# Designing a minibinder against peptide deformylase

A histidine in the enzyme's HEXXH metal-binding motif is the landmark of this site. The target is peptide deformylase from Candidatus Buchananbacteria, and the binder is a 72-residue miniprotein. Every structure and outcome here comes from computation, with nothing measured in the lab.

Target sequence: MVTALPLKIHPDPILHQTSRPLTAAEVTSPTIARLILDIEKTMKEHQGIGLAAVQVGQLVRLVLIATKDGSLALLNPAITSYSWKKETGEEGCLSIPNTYAQVKRSVRIKVKALDAKGKPLRFSAEGLFARVIQHEVDHTNGILITDRSKAVTTADQPANGRKR

Starting binder: MEEQDMLILEYFASLVLDGSEVEEASFDDETGIYTFKFSDGTTVYIFPDGVRVTLTIVSSKETETKDYRLKY

Predicted complex (target, then binder):
């Protein structure tokens, strides 16, 4: 049975812990296959476009990105290249409700991971897709947007504004 | 790359319209606007600005504009 999992909410200390890599046996296990489905359901219920396993209490290097073709699961993701060109943009996090931060990210990245079937993935990402991946990979390293930015706002401010 | 972002934005447009099916998706690189035409005749225009997305939803009955902030 697929079930939504409780989100871990800042300042829960688990969000600052480093997630461990999945073993080869785990990557293709029914346990991880179930977790992927549960994370996907959790992400959809919160209208999110990305979610890392640590955000549902699981300290493994697993992230999901929502797409029209279903969720893209990245197992043991690694960013292998960061562009020199960077952009600062607003980011929100499901684990930090009503809070937005201005975060500098690389405009383009190269990614290596395994898919949900354990097959190698290698691709380039840019734009929003690249920003979301960098955000989710940060979660696997215990890094939140509040760790990367001094320009943090709450829901009582315009989305791109500072506090008064 | 607009194709990657289109996959995410199409998902989001469908979610906002309660999982309605998209028949056609396009991107206008001059305006930066994504267009999603749904099987019921509804068209959604998405103008993204980072995590801020403005959806203009055009149906046979009315036009609505909604602002969202994407979360992840």
């Amino acid at each position: 049975m697929v079930t939504a999992l409780p989100l871990k909410i800042h300042p829960d200390p688990i969000l600052h812990q480093t997630s461990r890599p999945l073993t080869a046996a785990e990557v293709t296990s029914p346990t991880i296959a179930r977790l992927i489905l549960d994370i996907e359901k959790t992400m959809k219920e919160h209208q999110g476009i990305g979610l890392a396993a640590v955000q549902v209490g699981q300290l493994v290097r697993l992230v999901l990105i929502a797409t029209k073709d279903g969720s893209l699961a990245l197992l043991n993701p690694a960013i292998t290249s960061y562009s020199w060109k960077k952009e600062t943009g607003e980011e929100g996090c499901l684990s930090i409700p009503n809070t937005y931060a201005q975060v500098k990210r690389s405009v383009r990245i190269k990614v290596k991971a395994l898919d949900a079937k354990g097959k190698p993935l290698r691709f380039s990402a840019e734009g929003l897709f690249a920003r979301v991946i960098q955000h989710e990979v940060d979660h696997t390293n215990g890094i939140l947007i509040t760790d990367r930015s001094k320009a943090v706002t709450t829901a009582d401010q315009p989305a791109n504004g500072r506090k008064r | 790359m607009e194709e990657q972002d289109m996959l995410i934005l199409e998902y989001f447009a469908s979610l906002v319209l309660d999982g309605s099916e998209v028949e056609e998706a396009s991107f206008d690189d001059e305006t930066g606007i994504y267009t999603f035409k749904f099987s019921d005749g509804t068209t959604v225009y998405i103008f993204p600005d980072g995590v801020r997305v403005t959806l203009t939803i055009v149906s046979s009955k009315e036009t609505e504009t909604k602002d969202y902030r994407l979360k992840y």

The binder's first helix lies against target I49, A66 to K68, L128 and F129. Its last residue, Y72, sits by that histidine, target H135, while binder R52 forms a salt bridge with target E90. Mutations always refer to the binder, and each mutant is compared with the parent sequence, meaning the best design so far.

## 1. L15M and Y72H

With L15M and Y72H, the modelled interaction gets much weaker. On the helix, M15 touches target Q47 just as leucine did. Terminal H72 gains hydrogen bonds to target H135 and E136 but loses packing on E91. Polar contacts may be a poor trade here, though neither mutation is isolated.

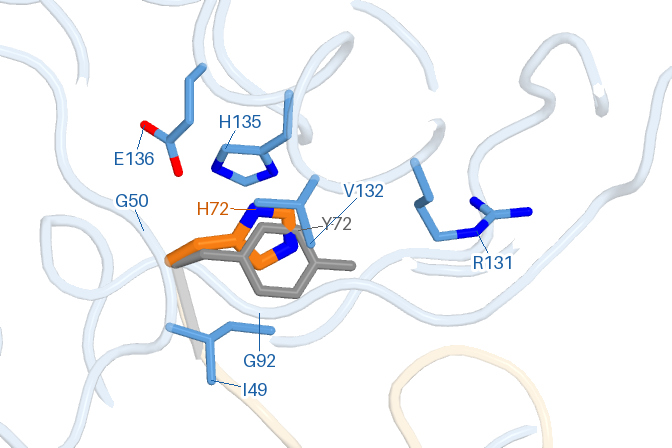
Y72H near target I49, H135 and E136, with the old side chain gray, the new one orange and target residues blue. Here and below, any dashes link polar atoms that lie close in one sampled model; some don't hold up in repeat predictions, and the text doesn't count them.

## 2. R52I and R69Y

Combining R52I and R69Y leaves the modelled interaction about the same. These strand mutations remove the salt bridge to target E90 and add tyrosine packing on Q157 and P158, while keeping contact with Y100. The changes may offset each other. The parent sequence stays.

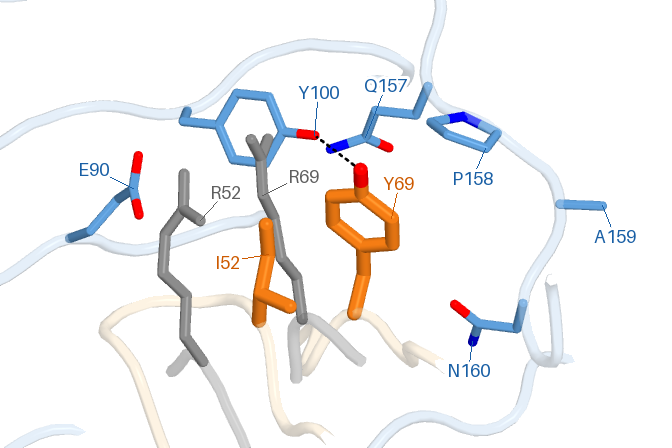
R69Y and R52I with target E90, Y100, Q157 and P158.

## 3. I8P, L70A and Y72F

I8P, L70A and Y72F make the modelled interaction far weaker, and the binder has no reliable placement. All the replaced residues packed on target I49. Proline could disrupt the helix and alanine offers less hydrophobic surface, but the blame cannot be divided.

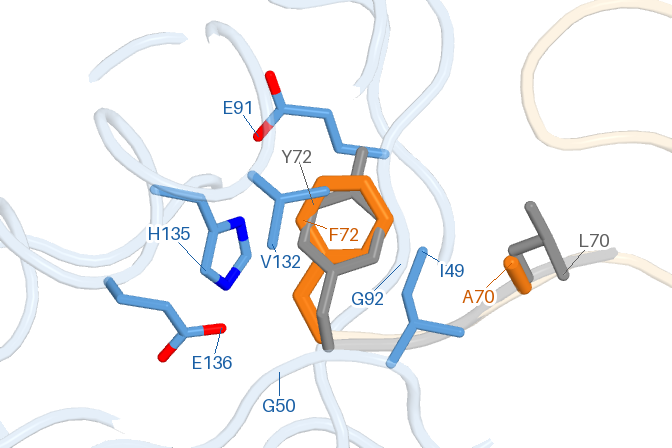
Y72F and L70A with target I49, V132 and H135.

## 4. Q4V, Y11T and L15F

The helix mutations Q4V, Y11T and L15F weaken the modelled interaction sharply. Valine cannot make glutamine's hydrogen bonds to the backbone of target S124 and E126. T11 hydrogen-bonds to the backbone of target T67 and K68 but gives up packing on K44, I49 and A66. F15 picks up K44, apparently without compensating.

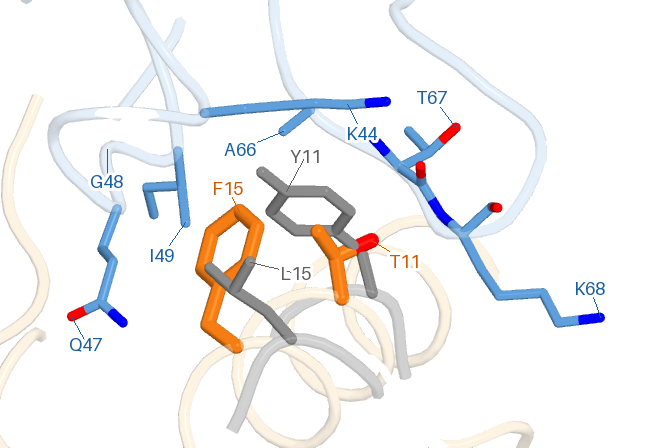
Y11T and L15F with target K44, Q47, A66 and T67.

## 5. D5N, I8V and L15M

A much weaker modelled interaction follows D5N, I8V and L15M. Binder D5 hydrogen-bonds to the backbone of target L128 and F129, whereas N5 keeps only the F129 bond. A carboxylate may suit these backbone groups at the start of a target helix better than a neutral amide. V8 and M15 keep their partners, although valine fills less space.

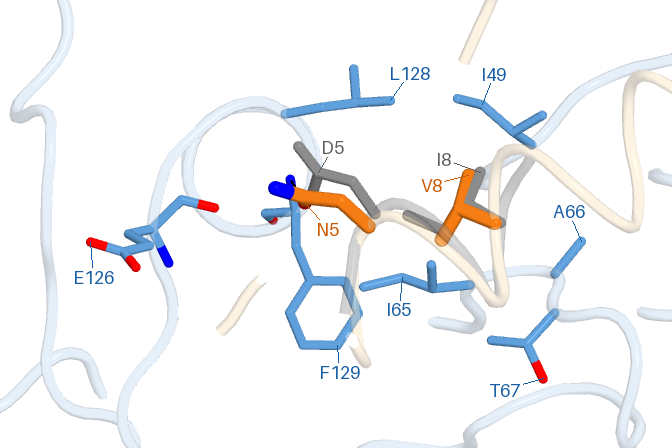
I8V and D5N with target I49, L128 and F129.

## 6. M1Y, V51K and R52L

For M1Y, V51K and R52L, the modelled interaction gets weaker. Y1 loses a backbone hydrogen bond to target E126. Both K51 and L52 only graze target E90, so the new lysine does not replace the lost salt bridge.

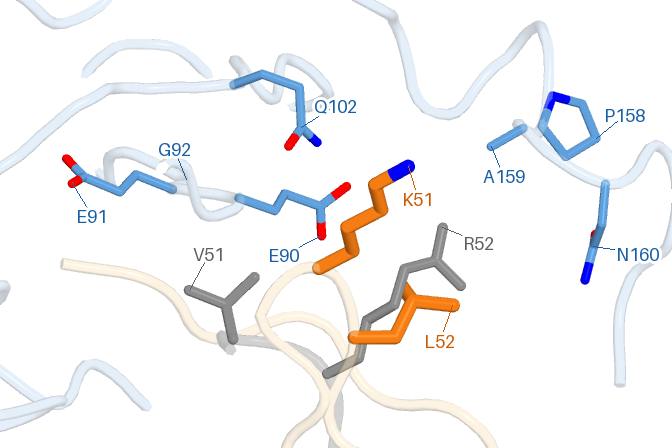
R52L and V51K with target E90 and Q102.

## 7. Q4N, R52K and Y72N

Q4N, R52K and Y72N also weaken the modelled interaction. N4 loses glutamine's hydrogen bonds, and K52 keeps the charge but not the salt bridge to target E90. N72 hydrogen-bonds to target E136 while leaving I49 and V132, which suggests that a small polar residue underfills this pocket.

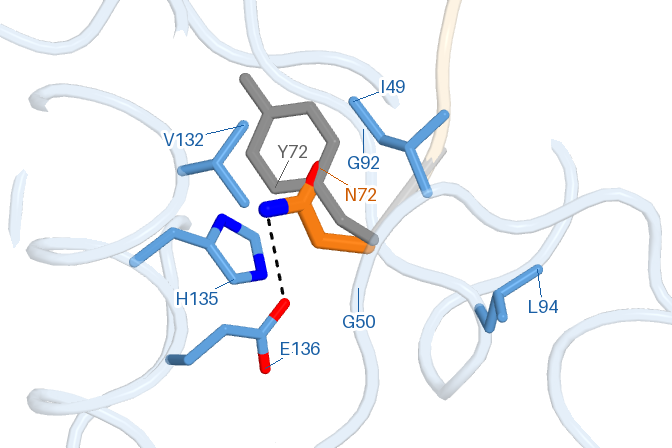
Y72N with target I49, V132, H135 and E136.

## 8. I8T and Y11L

With I8T and Y11L, the modelled interaction is much weaker and the binder's position becomes uncertain. Threonine puts a hydroxyl where isoleucine met hydrophobic target I49 and F129, a plausible cost. The loss of tyrosine's broad packing could contribute too.

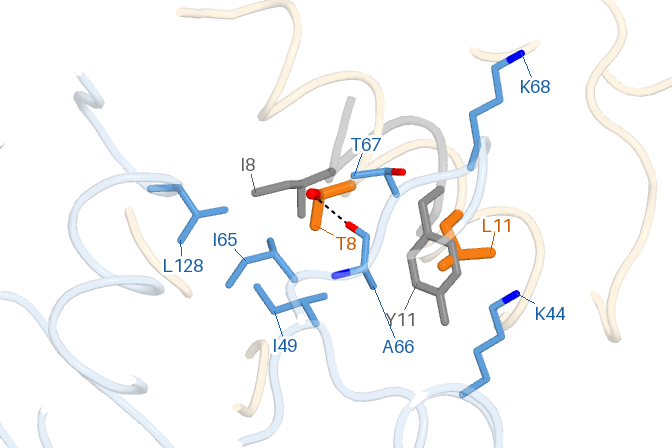
Y11L and I8T with target I49, A66, T67 and L128.

## 9. M1V, I8L and Y11A

The modelled interaction gets weaker with M1V, I8L and Y11A. L8 adds contacts with target I65 and L128, and binder F12 reaches I49 as position 11 loses it. However, the backbone hydrogen bonds from binder positions 1 and 7 to target E126 and K68 disappear, perhaps because the helix seats differently.

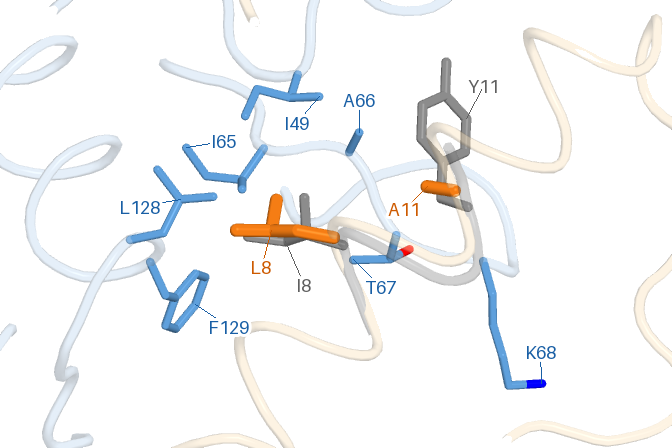
I8L and Y11A with target I49, I65, A66 and F129.

## 10. Q4E and D67R

Q4E and D67R make the modelled interaction stronger, and both are carried forward. E4 keeps its packing on target F129 but drops glutamine's hydrogen bonds, so those are evidently dispensable. Binder E2 now touches target E126 and F129, while binder R67, on a strand, has no lasting contact. These contacts do not clearly explain the gain.

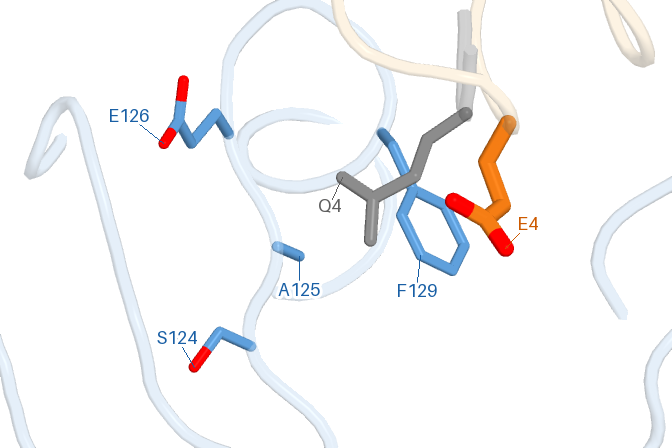
Q4E with target S124, E126 and F129.

## 11. Y11A, L15M and V51N

Adding Y11A, L15M and V51N strengthens the modelled interaction, giving a new parent sequence. Each keeps its target partners: A66 and T67 for A11, K44 and Q47 for M15, and E90 for N51. Elsewhere, binder F12 gains target I49 and binder L70 gains L128, so alanine may leave room for repacking. Y11A and L15M both appeared in mutants predicted to be weaker, which shows how much the accompanying changes matter.

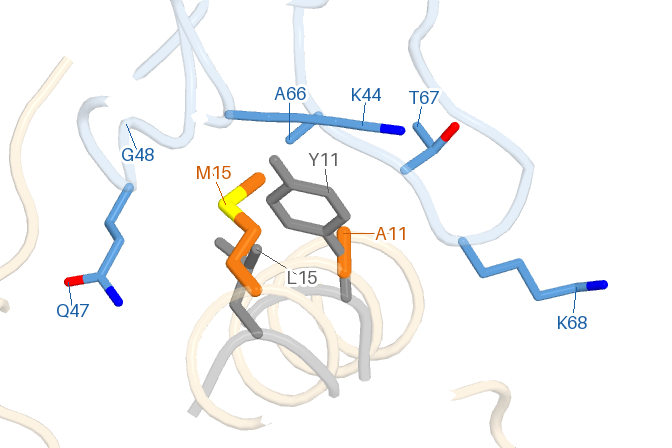
Y11A and L15M with target K44, Q47, A66 and T67.

## 12. R52V, Y68F and R69Y

After R52V, Y68F and R69Y, the modelled interaction is weaker. In this parent sequence both arginines form salt bridges with target E90, and the mutant loses them. Y69 keeps target Y100 without the extra packing seen in mutant 2, which may explain the different outcome. Binder position 68 only brushes the target either way.

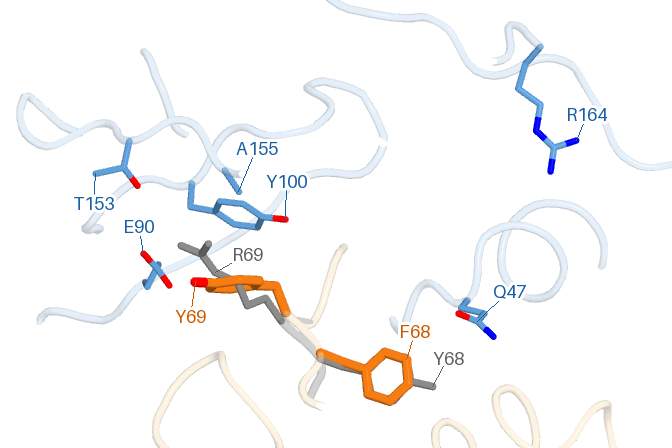
R69Y and Y68F with target Q47, E90 and Y100.

## 13. M1S, L7S and Y72M

M1S, L7S and Y72M give a stronger modelled interaction and join the parent sequence. S7 adds a hydrogen bond to the backbone of target K68, while S1 hardly meets the target. M72 loses target G50 and the backbone bond to L94 but still packs on I49, E91, R131, V132 and H135. A flexible hydrophobic chain seems to suit the pocket, though the credit cannot be separated.

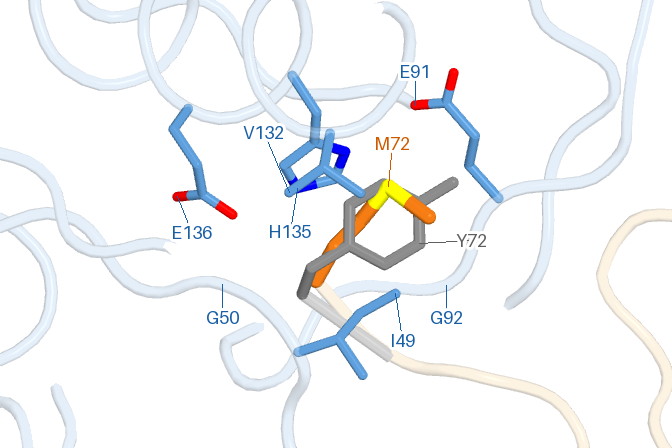
Y72M with target I49, E91, V132 and H135.

## 14. M15F and Y68G

The modelled interaction gets far weaker with M15F and Y68G. F15 adds packing on target A66, while M72 loses R131. Glycine could destabilize the binder's strand even though binder Y68 had little target contact. Phenylalanine at 15 was also in mutant 4, so it remains a suspect.

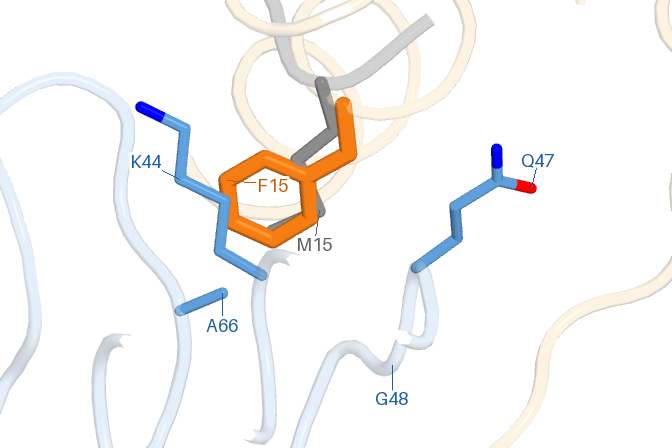
M15F with target K44, Q47 and A66.

## 15. T65E and R67E

T65E and R67E leave the modelled interaction essentially unchanged and are not kept. Neither strand position holds a target contact before or after, so the positive charge at binder position 67 appears unnecessary.

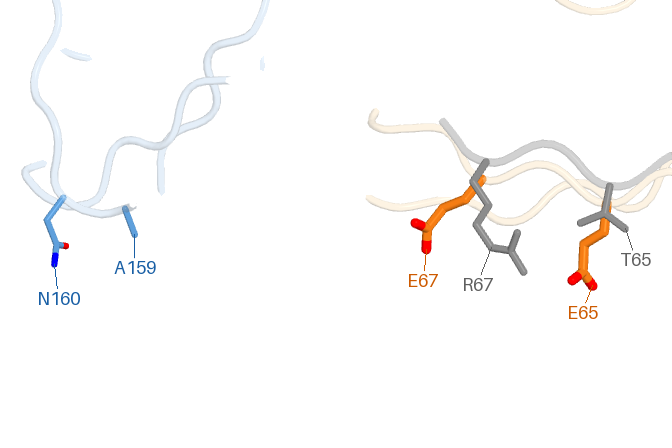
T65E and R67E with target A159 and N160.

## 16. S39K and T63V

With S39K and T63V, the modelled interaction holds about level. These loop and strand positions make no persistent target contact in either form, and the parent sequence stands.

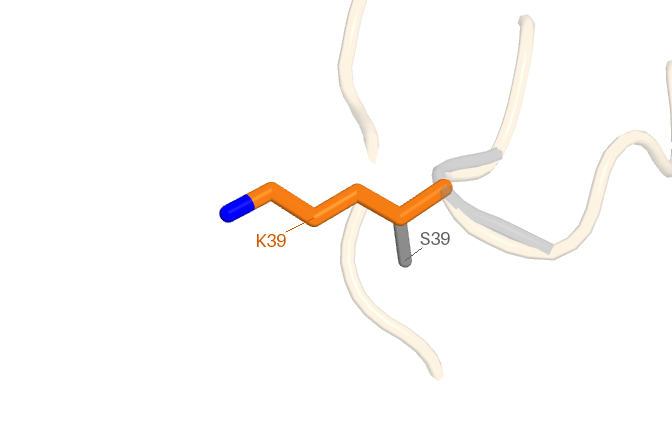
S39K, with no target residue close enough to draw.

## 17. E10A, S60K and E62G

E10A, S60K and E62G make little difference to the modelled interaction and are not adopted. A10 still packs on target K68, suggesting the acid is not required, although binder S7 loses its packing there. Loop positions 60 and 62 make no steady contact.

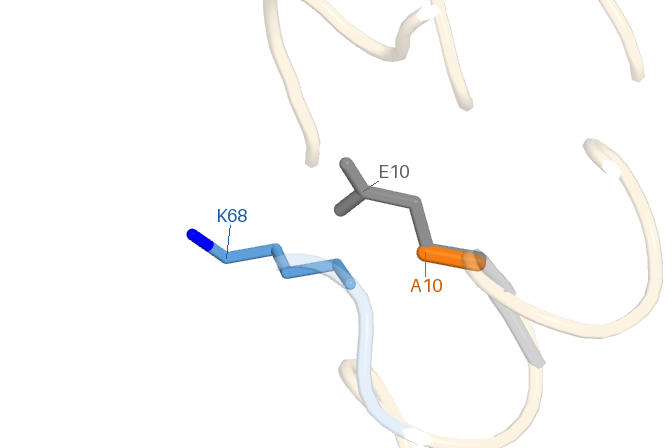
E10A with target K68.

## What the target wants

The best design is mutant 13, which carries M1S, Q4E, L7S, Y11A, L15M, V51N, D67R and Y72M. Its interface is confidently predicted, and its modelled interaction is much stronger than the starting design's.

Final binder: SEEEDMSILEAFASMVLDGSEVEEASFDDETGIYTFKFSDGTTVYIFPDGNRVTLTIVSSKETETKRYRLKM

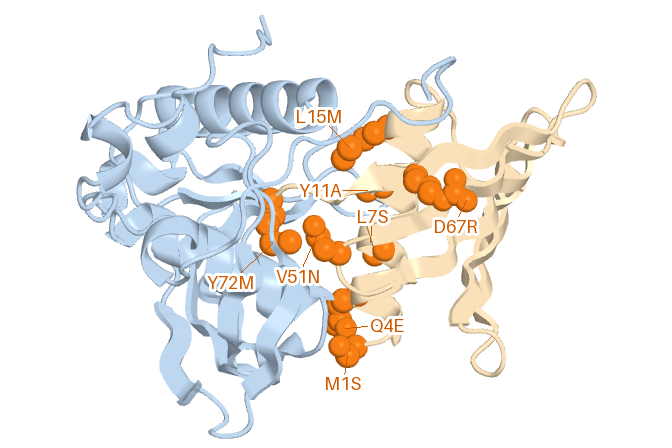
The final complex, with the target pale blue, the binder pale orange and side chains that differ from the start as orange spheres.

Since every mutant combines mutations, individual preferences are inferences. On the binder's helix, the predictions favor aspartate at 5 for the backbone of target L128 and F129, and isoleucine at 8 for the hydrophobic patch around I49. The best combination adds glutamate at 4, serine at 7 to bond with target K68, alanine at 11 beside binder F12, and methionine at 15 against target K44 and Q47.

Further along, they favor arginines at binder 52 and 69 for target E90. The tail needs its backbone bonds to target I49 and G92, with leucine at 70 and a sizeable, largely hydrophobic residue at 72, such as methionine, against V132 and H135.

The predictions argue against proline or threonine at 8, histidine or asparagine at 72, and removing the E90 salt bridges without replacement contacts. Phenylalanine at 15 and glycine at 68 also deserve caution, while binder positions 10, 39, 60, 62, 63, 65 and 67 look tolerant.